The target is UPF0102 protein DJ90_6574, from Bacillota.

Target sequence: MRGDERKARGREAEQAAGDYLNTLGYTILKRNWRCRSGELDLIAKDGHTIVIVEVRSRSHRAAAFGTPAESITPRKIKQVRDTAAVYLHQTGQTLADVRFDVVAVTYGPEDKPTVEHIKNAF

Starting antibody Fv, with heavy (H:) and light (L:) chains each numbered sequentially: VH: QVQLVQSGAEVKKPGSSVKVSCKASGYTSPFSYIHWVRQAPGQGLEWMGEILLIFGATDYNQRFKGRVTITADESTSTAYMELSSLRSEDTAVYYCARKGLPDPFAFDIWGQGTLVTVSS VL: DIVMTQTPLSLSVTPGQPASISCRSSQSMLDSDGYIYRHWYLQKPGQSPQLLIYEVSNRASGVPDRFSGSGSGTDFTLKISRVEAEDVGVYYCMQDIDHPITFGQGTKLEIK

Predicted structure:
Amino acid sequence: MRGDERKARGREAEQAAGDYLNTLGYTILKRNWRCRSGELDLIAKDGHTIVIVEVRSRSHRAAAFGTPAESITPRKIKQVRDTAAVYLHQTGQTLADVRFDVVAVTYGPEDKPTVEHIKNAF
Amino acid sequence: QVQLVQSGAEVKKPGSSVKVSCKASGYTSPFSYIHWVRQAPGQGLEWMGEILLIFGATDYNQRFKGRVTITADESTSTAYMELSSLRSEDTAVYYCARKGLPDPFAFDIWGQGTLVTVSS
Amino acid sequence: DIVMTQTPLSLSVTPGQPASISCRSSQSMLDSDGYIYRHWYLQKPGQSPQLLIYEVSNRASGVPDRFSGSGSGTDFTLKISRVEAEDVGVYYCMQDIDHPITFGQGTKLEIK
């Protein structure tokens, strides 16, 4: 898969994750928010809770090898937490309740994605 | 403006535990880290671990994994480092230090140090 | 673990003369964000360490401009253009690219 196609599949997965979260009543606050510490795929709000969402896109075959949470490295987890802390600092949200979720978007042979949502993934 | 004030010196026996406190006086951003660094007599600096205050997230030097626990209490602006199963080579001055996030991304404020002596 | 190697380990300097301390890391690692997390600390006799230089070349607040840092890749240098009596102590380089965070062995600076 070329880099352009991988980026396009990643953008499709992020859109699918956002659409899914909207169906749950979440409000999407930011997409692909970036600072020196890294990037947050989606920042959403579930009631009063700020939800930092890591979006994973993978093939149906890859999904058979583990859970989405098991595929995220400790280094990535630290990067996401650091980046979230910067976001909250810059937006003045010192007392926010914060949750870290994973949304896995799995593409089958028919290119129709399935969505798995893991709350409090880390 | 911010100062980190640590608990007083301790003398411990091998096999016991020690818990050192690090209290922030003045405003401490919840977006900061507190790190723990120790220094054995006449030796250099050795990093032990960290806690990101807003999330309570910790990471430890693998050398100490299983013996070090770092915690923080937001209500008292105090971080703690507990070292268990003490040995004589754990005799050191233990420092807490703040790492700002995002700036400066370095240890810009240090506590005064706590001498822990482990002897039989 | 990234090993930080300082040279020299001891330095005796006549007041007013320059000093230079080198620090070499066992790996040339830039963070993915392009920042270089290489820092210098001074521990004066009987005191806690204090930040001198962060991210290679930025002076910490209150640090005199006679202190400067430079370097790239694996090689970093702290320079003091004119050593003063208050500069006595042990200088440590540090990396914060990869855990565990590691320090150099220290360079003791004394006045001749």

Every structure and binding outcome here comes from prediction, and none has been measured.

What does H:Tyr33Phe, in CDR-H1, do to the starting design?

Prediction: It is expected to impair binding severely. H:Tyr33 hydrogen-bonds to target Lys78 and Asp82 and rests against the latter. Phenylalanine keeps the ring but lacks the hydroxyl, and the variant cannot be placed reliably on the target, which suggests that those bonds matter. The starting design remains the incumbent, the best design so far.

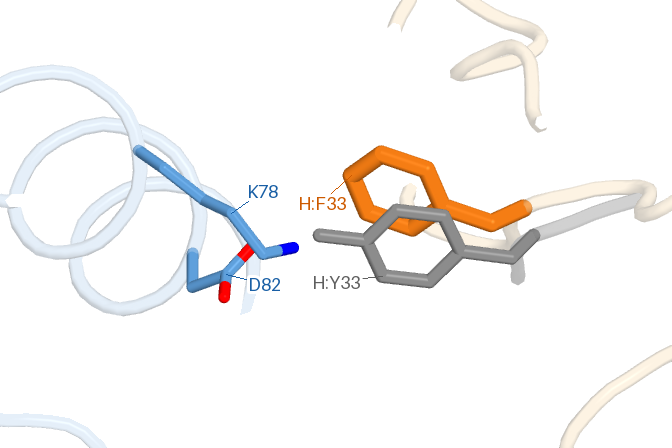
H:Tyr33Phe beside target Lys78 and Asp82, with the old side chain gray, the new one orange and target residues blue. Dashes in these pictures mark polar contacts in a single prediction; a bond that most other predictions lack is treated as absent in the text.

How does H:Glu50Gln, in CDR-H2, fare?

Prediction: This substitution is also predicted to impair binding greatly, and it is dropped. H:Glu50 forms a salt bridge with target Lys78. Glutamine is similar in size but neutral, and no dependable complex emerges, so the charge is probably what counts.

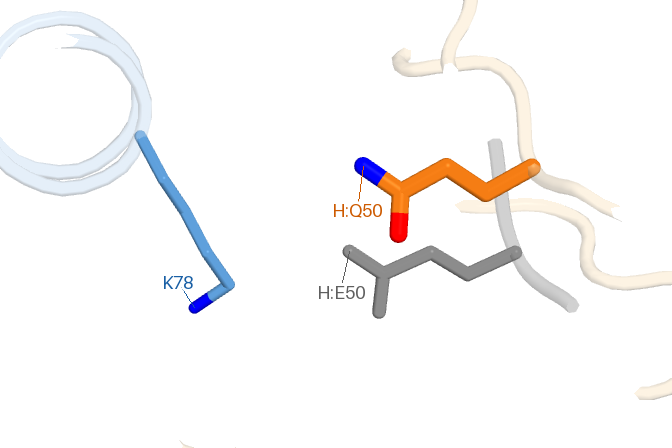
H:Glu50Gln beside target Lys78.

What happens when H:Phe55Ile in CDR-H2 is combined with L:Asp33Glu in CDR-L1 and L:Glu55Ile in CDR-L2?

Prediction: Together they are predicted to impair binding sharply, so the incumbent stays. H:Phe55 lies across target Arg81, Ala84, Ala85, Leu88, Val98 and Phe100, a largely nonpolar patch built from helix and strand. L:Asp33 sits against target Arg36, with which L:Glu55 forms a salt bridge. Losing either the broad ring or the bridge could be costly, but the variant's placement is uncertain and the effects cannot be separated.

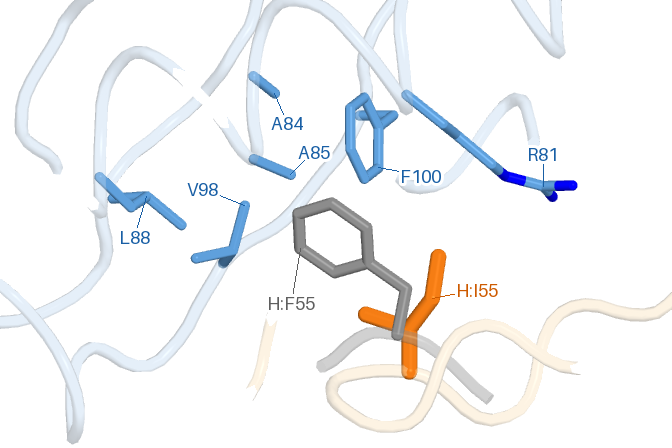
H:Phe55Ile among target Arg81, Ala84, Ala85, Leu88, Val98 and Phe100.

What is the effect of L:Tyr35Gln, in CDR-L1?

Prediction: It is predicted to improve binding, and this variant becomes the incumbent. The tyrosine leans on target Arg36, whereas the glutamine makes no lasting contact, and L:Asp33 also loses its packing against that arginine. These losses do not explain the gain.

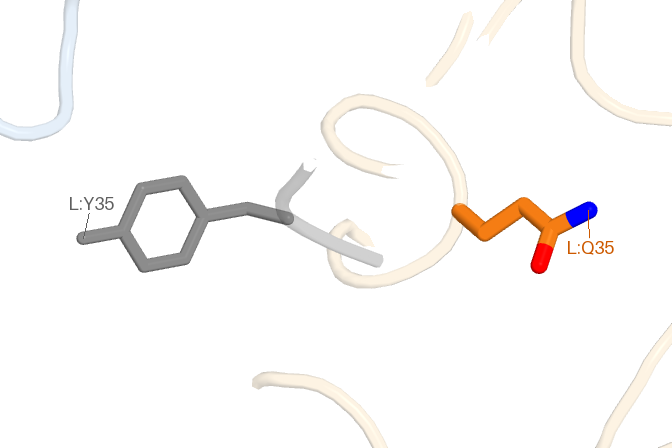
L:Tyr35Gln, with no target residue near enough to be drawn.

What follows from H:Leu101Arg in CDR-H3, together with L:Glu55Asp and, in CDR-L3, L:His99Asp?

Prediction: The trio is computed to impair binding strongly and is discarded. H:Leu101 packs against target Val86, while the arginine lies against target His89 instead. The shorter L:Asp55 only grazes target Arg36, giving up the salt bridge, and L:Asp99 scarcely reaches target Lys78, where the histidine packs. Among other shifts, H:Tyr33 loses its hydrogen bond to target Lys78, and H:Glu50 comes near the similarly charged target Asp82. No single substitution can be blamed.

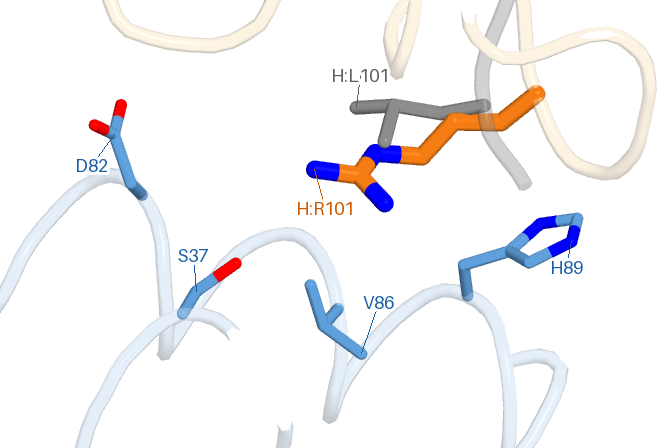
H:Leu101Arg with target Ser37, Asp82, Val86 and His89.

How does the incumbent respond to H:Asp103Asn, in CDR-H3?

Prediction: Modelled binding is greatly impaired, so the aspartate stays. It forms a salt bridge with target Arg36, while the neutral asparagine finds no stable partner. New packing between H:Pro102 and target His89 apparently cannot make up for the lost charge pair.

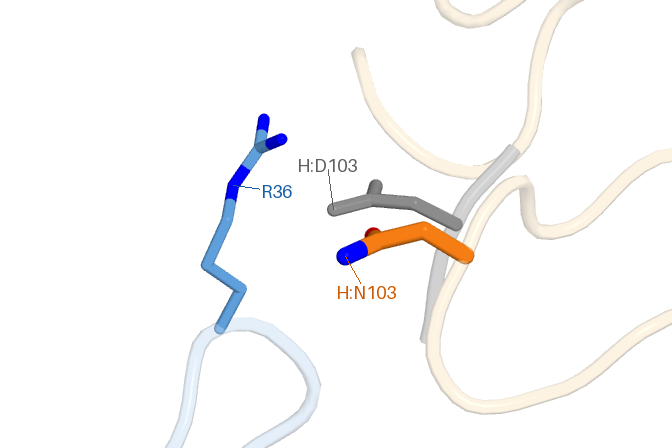
H:Asp103Asn with target Arg36.

What does L:Asp33Asn, in CDR-L1, do?

Prediction: It is predicted to impair binding and is not kept. L:Asp33 has no persistent target contact in this incumbent, and the asparagine merely brushes target Arg36. Weaker long-range attraction to the arginine is conceivable, but the contacts offer no clear cause.

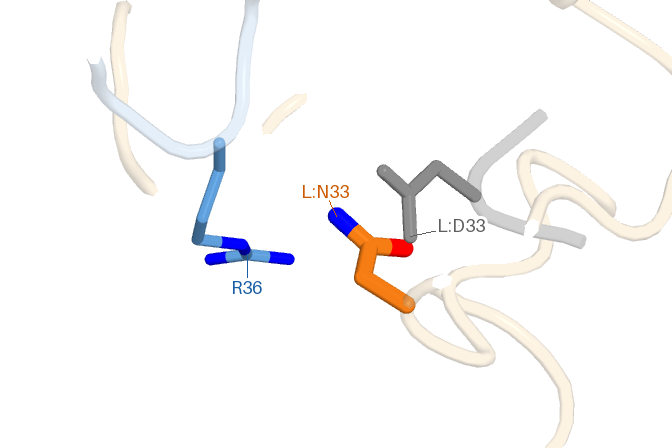
L:Asp33Asn near target Arg36.

What comes of combining H:Phe55Asn, H:Phe105Arg in CDR-H3, and L:Glu55Tyr?

Prediction: This set is expected to impair binding severely, leaving the incumbent in place. A small polar side chain replaces H:Phe55 on the nonpolar patch, and tyrosine cannot reproduce the salt bridge from L:Glu55 to target Arg36. H:Phe105, which lies against that arginine in the starting design, only skims target Asp82 in the incumbent. The variant has no trustworthy bound arrangement, so its new contacts are unknown.

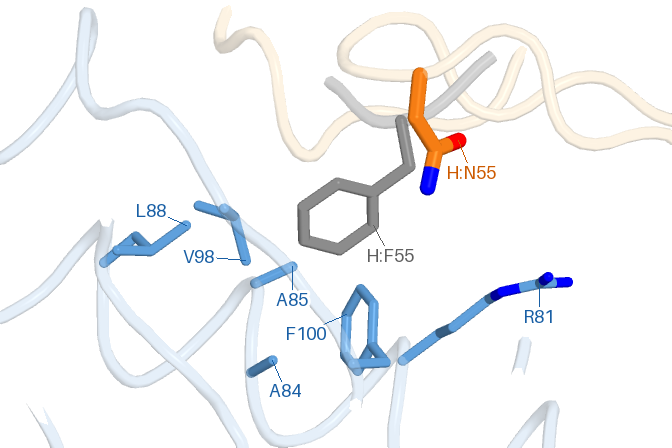
H:Phe55Asn among target Arg81, Ala84, Ala85, Leu88, Val98 and Phe100.

How does H:Phe31His, in CDR-H1, compare with the incumbent?

Prediction: It is predicted to impair binding heavily and is set aside. H:Phe31 nestles against target Ala85, Leu88, His89 and Thr94. With histidine, the model finds no convincing fit, suggesting that this surface prefers a larger, less polar ring.

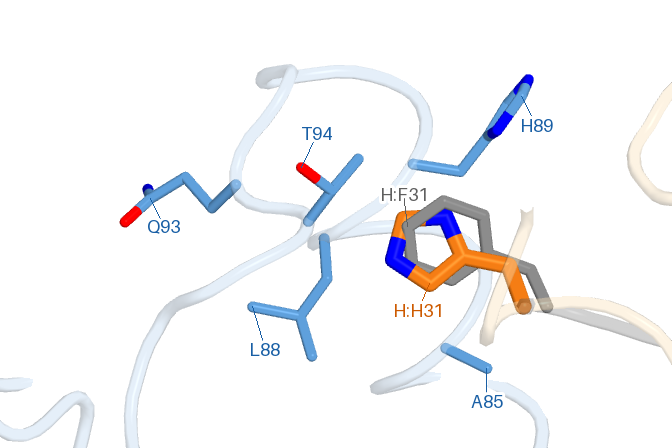
H:Phe31His with target Ala85, Leu88, His89, Gln93 and Thr94.

What about H:Phe55Tyr on its own?

Prediction: One added hydroxyl is predicted to impair binding greatly, and phenylalanine is retained. The variant has no reliable placement. The patch around target Ala84, Leu88, Val98 and Phe100 may lack either the room or a hydrogen-bond partner for a polar group, a reading consistent with a close, nonpolar fit around H:Phe55.

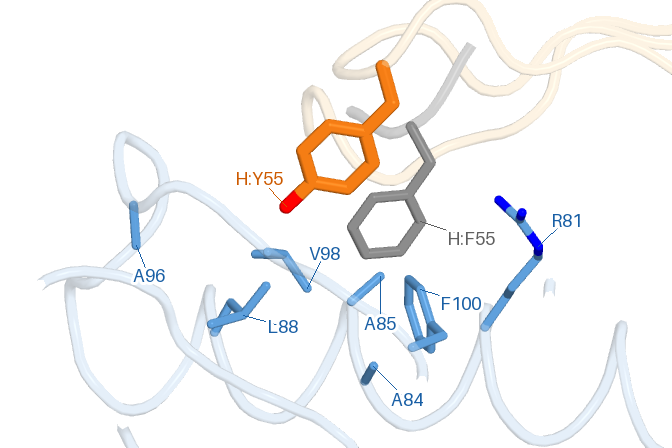
H:Phe55Tyr among target Arg81, Ala84, Ala85, Leu88, Ala96, Val98 and Phe100.

What does L:Glu55Met do alone?

Prediction: Binding is expected to be sharply impaired, and the incumbent holds. Methionine makes no consistent contact where glutamate pairs with target Arg36. The bridge from H:Asp103 to the same arginine disappears too, although L:Tyr37 gains packing there and H:Leu52 meets target Ala85. Added packing seems a poor exchange for the two salt bridges.

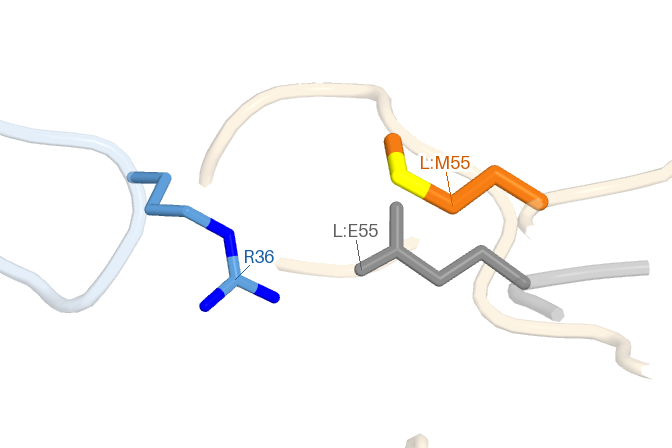
L:Glu55Met with target Arg36.

How does L:His99Asn, in CDR-L3, turn out?

Prediction: The substitution is predicted to improve binding and joins L:Tyr35Gln in the new incumbent. Histidine rests against target Lys78, which asparagine hardly reaches, and H:Leu101 loses its packing on target Val86. The contacts leave this improvement unexplained.

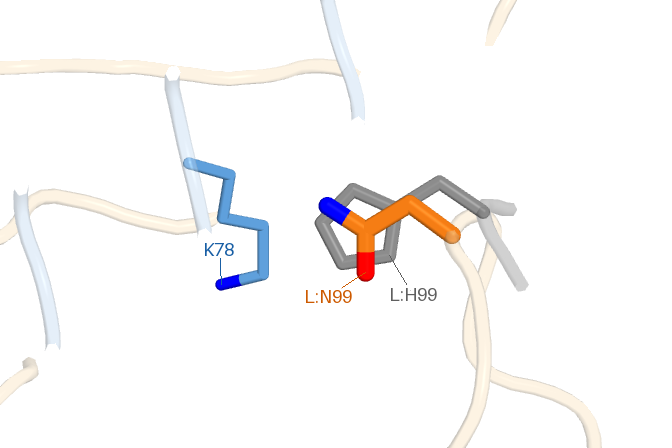
L:His99Asn beside target Lys78.

What does L:Asp33Asn do on this new background?

Prediction: This time it is predicted to leave binding about unchanged, and it is not adopted. As before, an aspartate without a regular partner gives way to an asparagine in glancing contact with target Arg36. The earlier penalty therefore seems to depend on context more than on a fixed need for charge here.

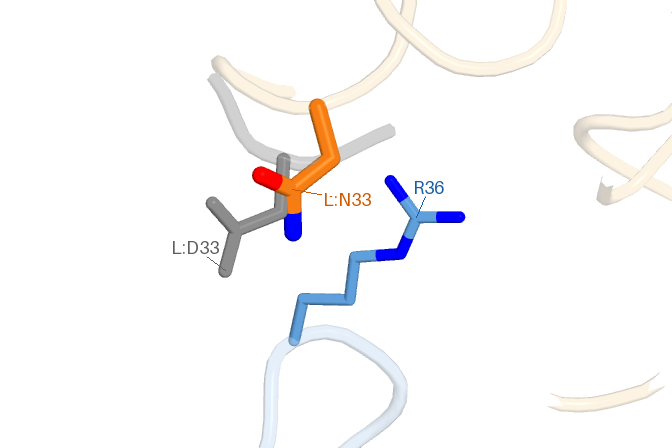
L:Asp33Asn alongside target Arg36.

What happens with H:Phe31Lys plus the CDR-H3 substitutions H:Leu101His and H:Pro102His?

Prediction: They are computed to impair binding severely, and none is kept. In the incumbent, H:Phe31 covers the surface around target Leu88, H:Pro102 sits on target Val86 and His89, and H:Leu101 lightly touches the same helical stretch. No credible complex emerges for the variant. Making all three positions polar probably suits this surface poorly, though their individual costs are unknown.

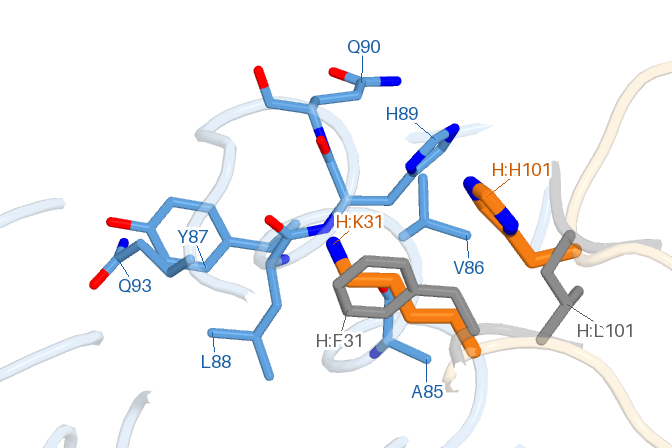
H:Phe31Lys and H:Leu101His with target Ala85, Val86, Tyr87, Leu88, His89, Gln90 and Gln93.

What results from H:Gly100Tyr and H:Phe105Arg in CDR-H3, together with the reversion L:Gln35Tyr?

Prediction: The combination is predicted to improve binding, and all three pass into the incumbent. H:Tyr100 hydrogen-bonds to target His89, where glycine has no lasting contact, and L:Tyr35 again lies against target Arg36. H:Arg105 has no regular partner, giving up the phenylalanine's packing, by this stage on target Ser37. Elsewhere, H:Leu101 settles against target Asp82, and H:Lys99 is no longer close to the like charge of target Lys78. The new bond and reduced repulsion may help, but no one substitution can take the credit.

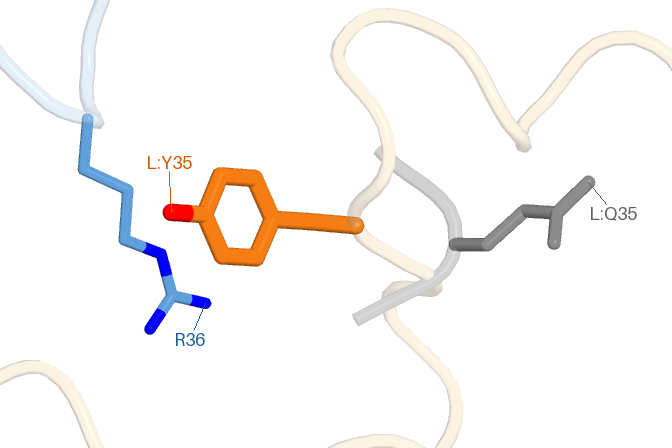
L:Gln35Tyr beside target Arg36.

What is the effect of L:Ile97Leu, in CDR-L3?

Prediction: Modelled binding stays about the same, and isoleucine is retained. Both isomers pack against target Arg75, so this contact appears to tolerate a change in branching. H:Tyr33 loses its hydrogen bond to target Lys78 without an evident net cost.

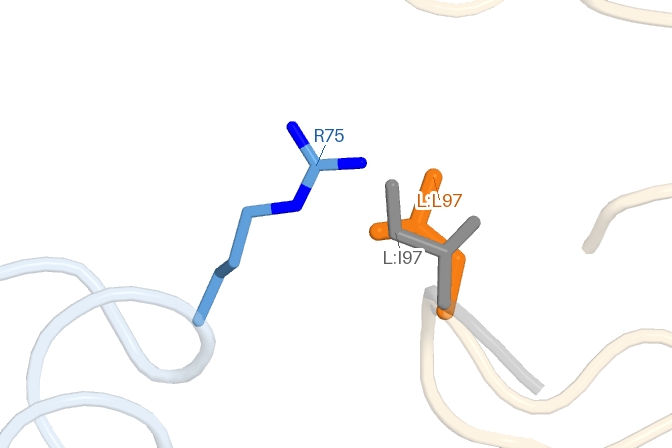
L:Ile97Leu beside target Arg75.

How do H:Tyr33Met, H:Ile54Met in CDR-H2 and L:Tyr37Arg in CDR-L1 fare together?

Prediction: They are predicted to impair binding, so the incumbent stands. H:Met33 only skims target Lys78 and Asp82, without the tyrosine's hydrogen bonds. H:Met54 keeps the isoleucine's contact with target Leu88 and adds target Thr94, while H:Leu52 loses its packing on target Arg81. L:Arg37 puts a positive charge near target Arg36, which the tyrosine just brushes. There are gains too: L:Asp31 forms a salt bridge with that arginine, and L:Ser32 hydrogen-bonds to target Arg34 and Cys35. These may partly offset the lost bonds and added repulsion.

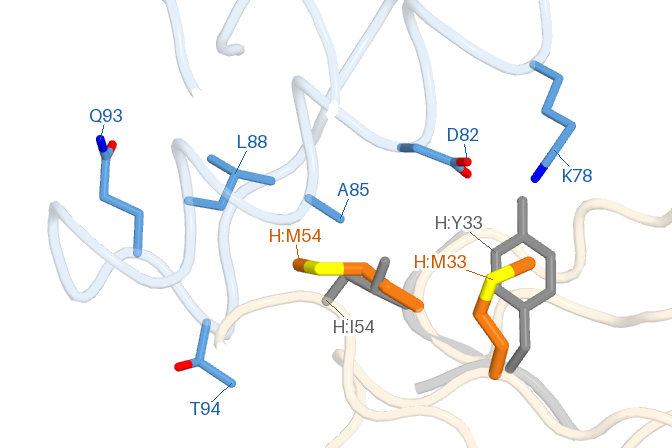
H:Ile54Met and H:Tyr33Met with target Lys78, Asp82, Ala85, Leu88, Gln93 and Thr94.

The best design overall carries H:Gly100Tyr, H:Phe105Arg and L:His99Asn, with L:Tyr35 restored. It is predicted to bind far better than the starting design, and its interface is modelled with confidence.

Final sequence: VH: QVQLVQSGAEVKKPGSSVKVSCKASGYTSPFSYIHWVRQAPGQGLEWMGEILLIFGATDYNQRFKGRVTITADESTSTAYMELSSLRSEDTAVYYCARKYLPDPRAFDIWGQGTLVTVSS VL: DIVMTQTPLSLSVTPGQPASISCRSSQSMLDSDGYIYRHWYLQKPGQSPQLLIYEVSNRASGVPDRFSGSGSGTDFTLKISRVEAEDVGVYYCMQDIDNPITFGQGTKLEIK

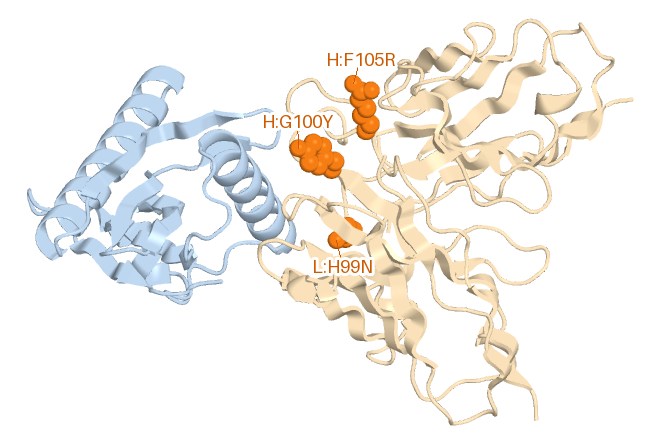
The whole final complex, with the target pale blue, the binder pale orange and the side chains that differ from the start as orange spheres.

For this target, the predictions favor nonpolar rings at H:Phe31 and H:Phe55, covering the surface around target Ala85 and Leu88, with H:Leu52, H:Ile54 and H:Ala57 packing alongside. They also favor specific polar partners: the hydroxyl of H:Tyr33 for target Asp82 and Lys78, the acid of H:Glu50 for target Lys78, and that of L:Glu55 for target Arg36. H:Asp103 is best left acidic as well, although its salt bridge is not among the final contacts.

Around this core, the favored design sets H:Tyr100 and H:Pro102 against target His89, H:Leu101 against target Asp82 and L:Tyr35 against target Arg36. Either L:Ile97 or L:Leu97 serves at target Arg75, and L:Asn99 is preferred to histidine for reasons the contacts do not reveal. The predictions argue against making either key phenylalanine more polar, removing the hydroxyl of H:Tyr33, or neutralizing H:Glu50, H:Asp103 or L:Glu55, even with a side chain of similar size.